How does a nanobody grip a surface where oily side chains lie among charged ones? The site on this glutathione S-transferase family protein from Alphaproteobacteria is mostly helical, and a binder has to cover its nonpolar patches while accommodating the polar groups around them. No binding was measured: the structures and outcomes here are all computed predictions.

Target sequence: MIVLHGRNDSTNVQKVLWLFDELGLEYERIDRGASFGGLDTPEYKALNPNSRVPTIEHDGLVMWESHAILRHYARLHPKAGMLPSDPADMLRVDMALDWNHLVLWAGFRLAYLKLATGQAEKGDPAVTAELEAGARNFAGFEWLLGDRPHVGGAAFSIGDIPLAVSVHRYLWMGGSLENWPKVQAWHERVSARPAYAARMIARAS

Starting nanobody: DVQLQESGGGLVQAGGSLRLSCAASGSISSFFVVGWWRQAPGKEREFVARIMNSGSTSLADSVKGRFTISIDSAENTLALQMNRLKPEDTAVYYCFAEDIKAYWGQGTQVTVSS

In silico complex, binder last:
Amino acid sequence: MIVLHGRNDSTNVQKVLWLFDELGLEYERIDRGASFGGLDTPEYKALNPNSRVPTIEHDGLVMWESHAILRHYARLHPKAGMLPSDPADMLRVDMALDWNHLVLWAGFRLAYLKLATGQAEKGDPAVTAELEAGARNFAGFEWLLGDRPHVGGAAFSIGDIPLAVSVHRYLWMGGSLENWPKVQAWHERVSARPAYAARMIARAS
Amino acid sequence: DVQLQESGGGLVQAGGSLRLSCAASGSISSFFVVGWWRQAPGKEREFVARIMNSGSTSLADSVKGRFTISIDSAENTLALQMNRLKPEDTAVYYCFAEDIKAYWGQGTQVTVSS
């Protein structure tokens, strides 16, 4: 039995839940973090010393770091095709995973926190300026896509999931993709997946 | 604080049609996402259809080709046109809207008799 610790509206928890939907995995989810608490106890710190979500327990193995979890389960289910077999495509998946974490999301995170915590309202000039600055990184995303429909090639893969979560938040904050036609087309494709509606819009347990 | 009100539910024979409407206290076209979810007895609430502020639309596989989602800007309503209804479509249908916060309507019952 897979046990996932994390509230279903956490950016990083959503990445893992999305993959679990794509793989058709069964799991138990325990609400933790934010108003649910439960991260700063000796018991939880024994599982995850960083006091963060997601944390997974599965058959005596304890896992944290959402992108490591994505790679782990994609490797366990190779027939689902969530990792491309071609080495160049796999490299682009790895680039997307790292780049999303270190560049794309990093460029939006401050604006997101201001809005999510109520420190600012939608349309605040400082938030708008931060979104515009972060959106310059979409040039890198356009480059990464090239003429491919997904970062890993013809098929949707774990490389797309974190990017889709970041772009969803960008749009939620009032951002526009009109100047980024490849990213816009890509978002139309990935947002049509059932897991997107289930995890990004309505947070099913 | 946004209020959502569904209307248009009811009893219909299989193969029939219904049109659900959702009125919002604020401008329906200004939300990041608007949509419809449904919940059958003893089941989890499930996605039906949504429109994002980008204009992007998506429907659940189970209703594609039968249901249509639209915004009527003049009436300030979100609509769900449901055609070729099946008994499996029987559920309470909830209007959903999100800007910074998520809002749900009270729900409207749709019952499809075989």

Numbering runs sequentially along each chain rather than by an antibody scheme. Each round changes the binder and compares the result with the template, the best design so far.

What does I100L do in CDR3? Predicted affinity decreases sharply. The binder's I100 rests against target W172, whereas the leucine variant cannot be placed with confidence. The two side chains differ only in branching, so shape may matter here, but there are no reliable new contacts to show how.

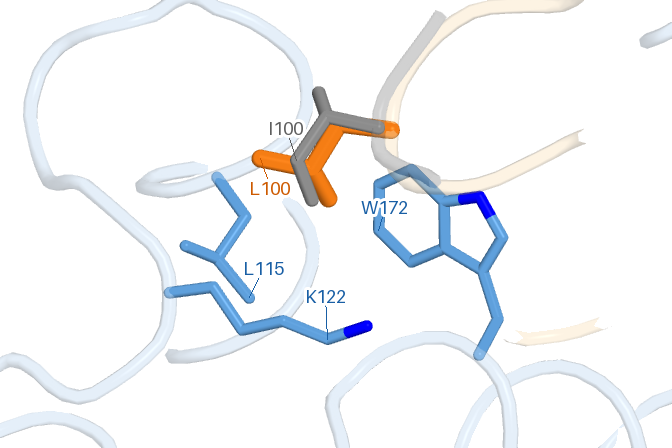
I100L overlaid on the template's pose, with the old side chain in gray, the new one in orange, and target L115, K122 and W172 in blue. In every panel, a dashed line is a polar contact in that particular model; the text goes by what most predictions agree on, which may be fewer bonds.

How does S56K fare in CDR2? It ranks far worse. The binder's S56 hydrogen-bonds to target E188. A lysine might in principle pair with that carboxylate, but no dependable pose emerges, perhaps because the long side chain does not fit where a short hydroxyl did.

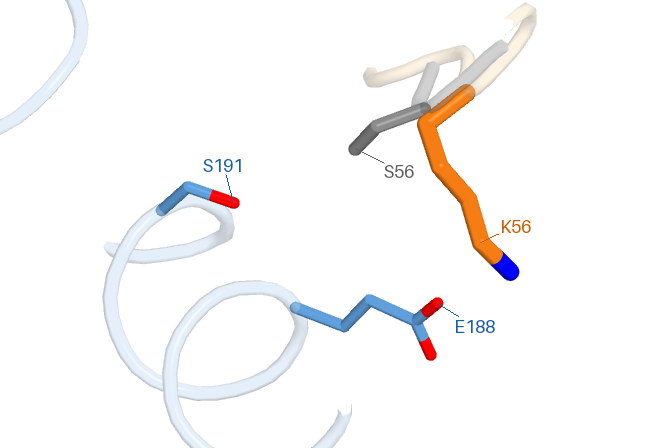
S56K with target E188 and S191.

What follows from N53M, also in CDR2? It is predicted to be highly damaging. The binder's N53 only grazes target L171, and although methionine offers more nonpolar surface, the variant's placement is uncertain. So faint an original contact does not explain the loss.

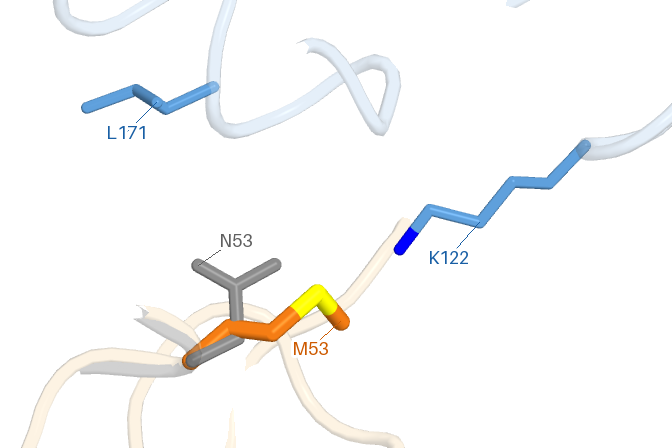
N53M overlaid on the template's pose, with target K122 and L171.

And S54T, one position along? Predicted affinity increases. The binder's S54 has no lasting contact with the target, while T54 lies against target L171. Threonine keeps the hydroxyl and adds a methyl group, a plausible partner for leucine. Framework W104 also gains contact with target A202. The template now carries S54T.

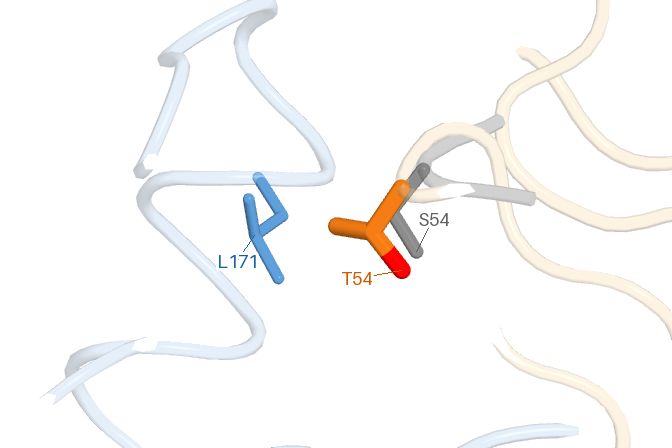
S54T with target L171.

What happens with F32M/N53M, spanning CDR1 and CDR2? The pair is expected to reduce affinity greatly. The binder's F32 nestles against target H168, L171 and W172, and N53 brushes L171, but the variant has no trustworthy pose. Losing the ring may hurt, yet N53M was already damaging alone, so F32M cannot be judged separately.

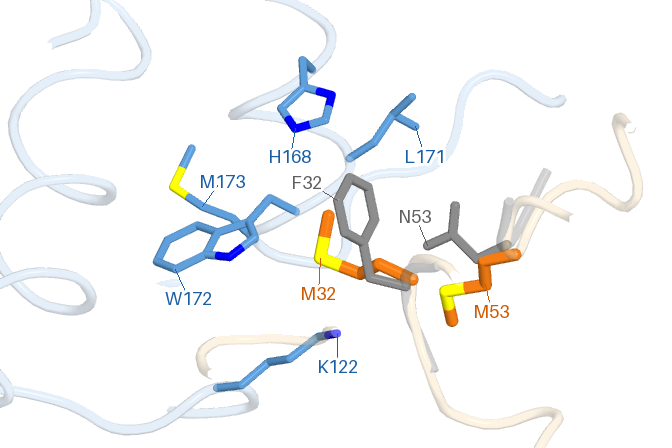
F32M/N53M overlaid on the template's pose, with target K122, H168, L171, W172 and M173.

How does CDR3 respond to E98Q/D99W? The combination is predicted to destabilize the complex severely. The binder's E98 forms a salt bridge with target R203 and a hydrogen bond with W172, whereas Q98 merely skims W172 and I201. W99 keeps the backbone hydrogen bond to target W172 but lacks D99's salt bridge to K122. Losing both charge pairs is a likely cause, though their shares are unknown.

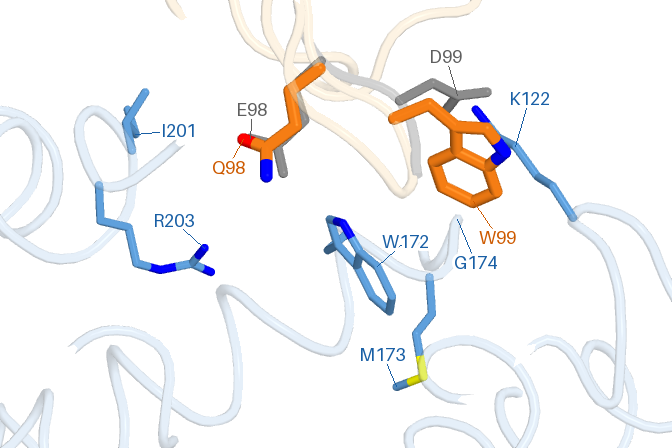
E98Q/D99W with target K122, W172, I201 and R203.

What does I100L do with T54 in place? It again ranks far worse. The binder's I100 now touches target K122 as well as W172, and the leucine variant once more has no reliable placement. The cause remains unclear.

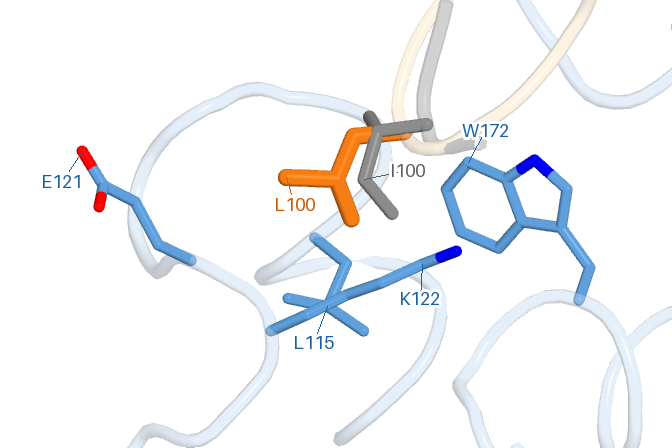
I100L with target L115, E121, K122 and W172.

What comes of F96L in CDR3? It is expected to enhance affinity. The binder's F96 contacts target I201, while L96 reaches both I201 and A202. The smaller, more flexible side chain may let this face settle more closely: binder W37 gains target A197, E98 gains I201, and D99 gains a hydrogen bond to W172. In exchange, E98 loses its hydrogen bond to W172, T54 leaves L171, and I100 leaves K122. F96L joins the template.

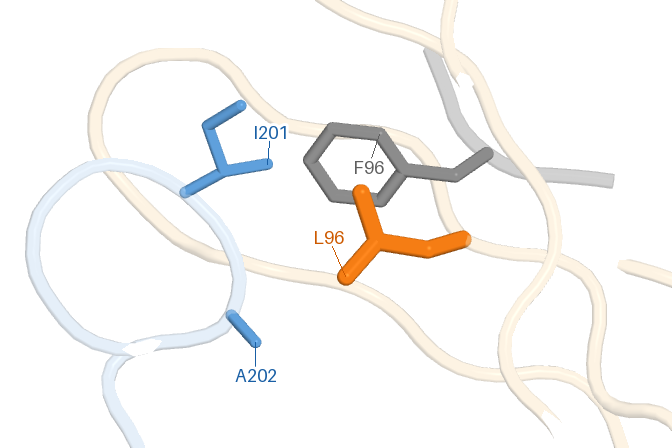
F96L with target I201 and A202.

How does S58A/I100L, in CDR2 and CDR3, compare? It is predicted to be advantageous. The binder's S58 hardly reaches target A192, whereas A58 sits against it, methyl to methyl. On this template I100 already contacts target A116 and W172 and makes a backbone hydrogen bond to R203, and L100 does the same. Its altered surroundings may be why leucine now fits, but this round cannot apportion the credit. Both changes are carried forward.

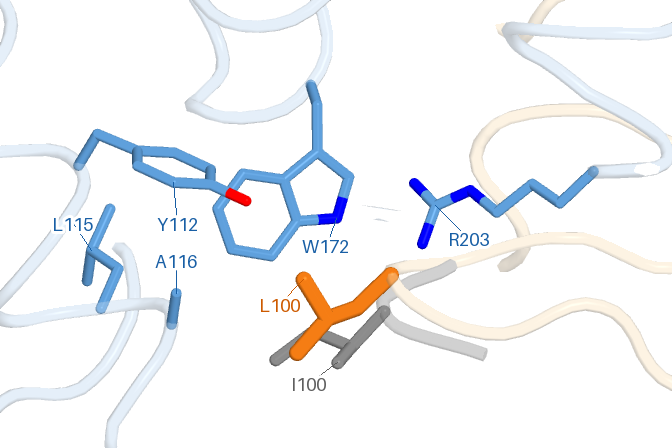
I100L with target Y112, L115, A116, W172 and R203.

What is the effect of F32Y in CDR1? Predicted affinity decreases steeply. The binder's Y32 keeps the ring contacts with target H168, L171 and W172 and adds a hydrogen bond to H168. Binder E98 gains hydrogen bonds too, but W37 loses target A197 and A202, and S56 loses E188. Accommodating the hydroxyl may shift the whole binder, at a cost the new bonds do not repay.

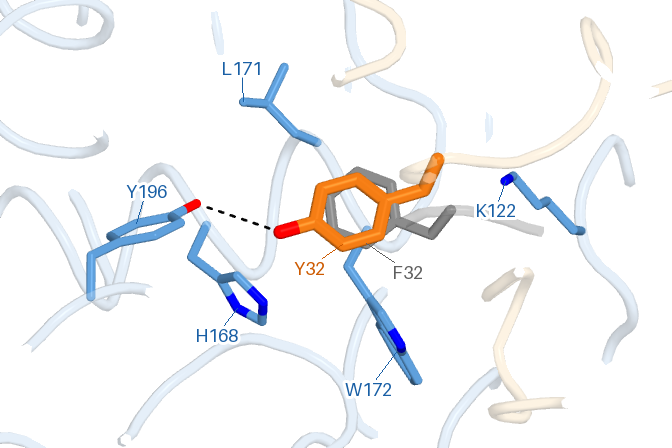
F32Y with target K122, H168, L171, W172 and Y196.

Where does F32I/R50L lead? The variant ranks far worse. It gives up the binder's ring against target H168, L171 and W172, along with CDR2's R50, which hydrogen-bonds to the side chain and backbone of target S191 and leans on I201. Leucine's side chain cannot make those bonds. With no credible pose, either change or both could be responsible.

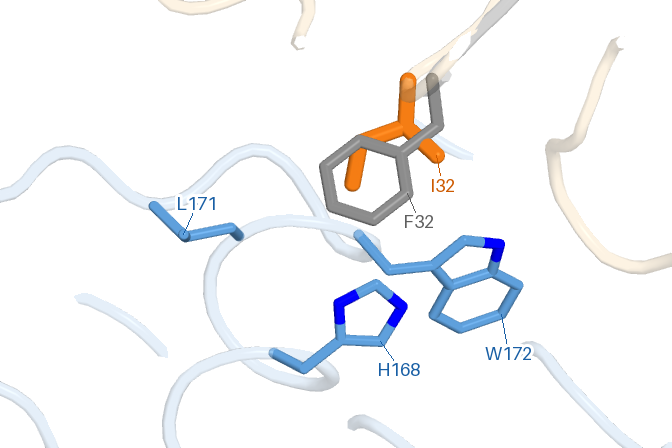
F32I with target H168, L171 and W172.

What about S56D/D99N? These changes are expected to reduce affinity substantially. The binder's D56 puts a negative charge beside target E188, where serine made a hydrogen bond. N99 hydrogen-bonds to target K122 and W172 but cannot keep D99's salt bridge to K122. Repulsion and a lost charge pair probably both count, though neither is tested alone.

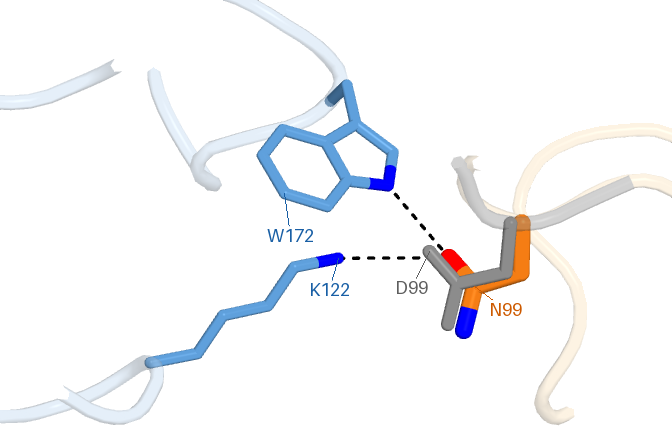
D99N with target K122 and W172.

What does the reversal L100I do? It ranks worse. The binder's I100 retains target W172 and the backbone hydrogen bond to R203 but loses contact with A116. This isolates a predicted benefit of leucine in the present template, possibly from better reach toward A116. Since leucine was damaging on earlier templates, the preference evidently depends on the rest of the binder.

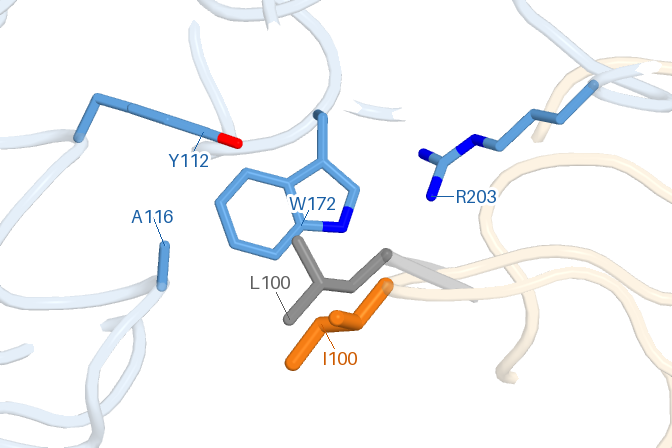
L100I with target Y112, A116, W172 and R203.

How does L96Y perform? Predicted affinity decreases. Like leucine, the binder's Y96 contacts target I201 and A202, so the explanation may lie elsewhere. Binder W37 loses target A197, E98 loses I201 and S56 loses E188, despite gains such as T54 returning to L171. The bulkier ring seems to displace other parts of the interface.

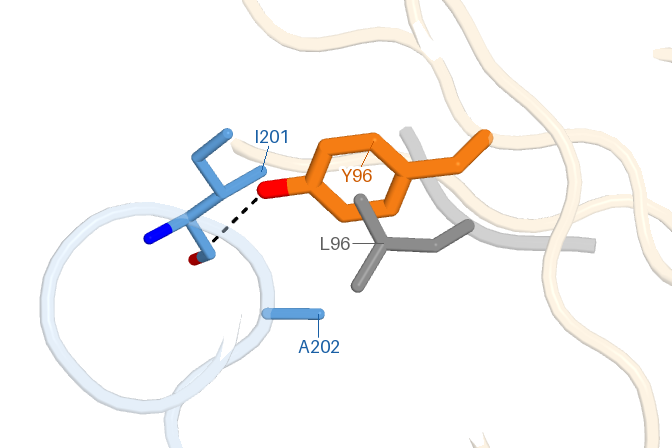
L96Y with target I201 and A202.

And what of L96F? It is predicted to destabilize the complex. The binder's F96 touches target I201 but not A202, and as with tyrosine, W37 loses A197 and E98 loses I201. The hydrogen bond to target W172 passes from D99 to E98, and new contacts from binder M52 and T54 apparently do not compensate. Both rings thus trail leucine, suggesting that bulk matters more than the hydroxyl.

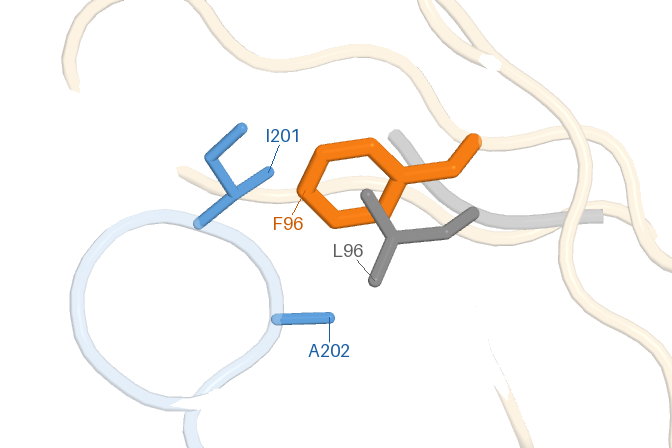
L96F with target I201 and A202.

The best design overall carries S54T/S58A/F96L/I100L. It ranks far better than the starting nanobody, and its interface is predicted with confidence.

Final nanobody: DVQLQESGGGLVQAGGSLRLSCAASGSISSFFVVGWWRQAPGKEREFVARIMNTGSTALADSVKGRFTISIDSAENTLALQMNRLKPEDTAVYYCLAEDLKAYWGQGTQVTVSS

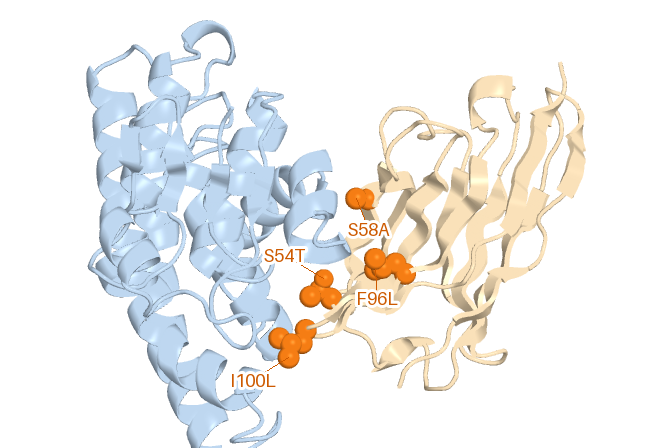
The whole final complex, with the target in pale blue, the binder in pale orange and the side chains that differ from the start as orange spheres.

For this target, the predictions favor close nonpolar packing bordered by matched polar groups. Binder F32 covers target H168, L171 and W172, while V33, W37, F47, L96 and W104 cover the patch formed by target A197, I201 and A202. Leucine is preferred to an aromatic ring at binder position 96, and to isoleucine at 100 only once the other retained changes are present. Small side chains suit CDR2: T54 helps, although its contact with target L171 does not persist, and A58 meets target A192, although it is never tested alone.

On the polar side, the predictions favor keeping binder E98 and D99 opposite target R203 and K122, R50 against target S191, and the neutral S56 beside target E188. They argue against methionine at 53, tyrosine at 32, either charge at 56, and removing the CDR3 acids, though the evidence on D56 and those acids comes from paired changes.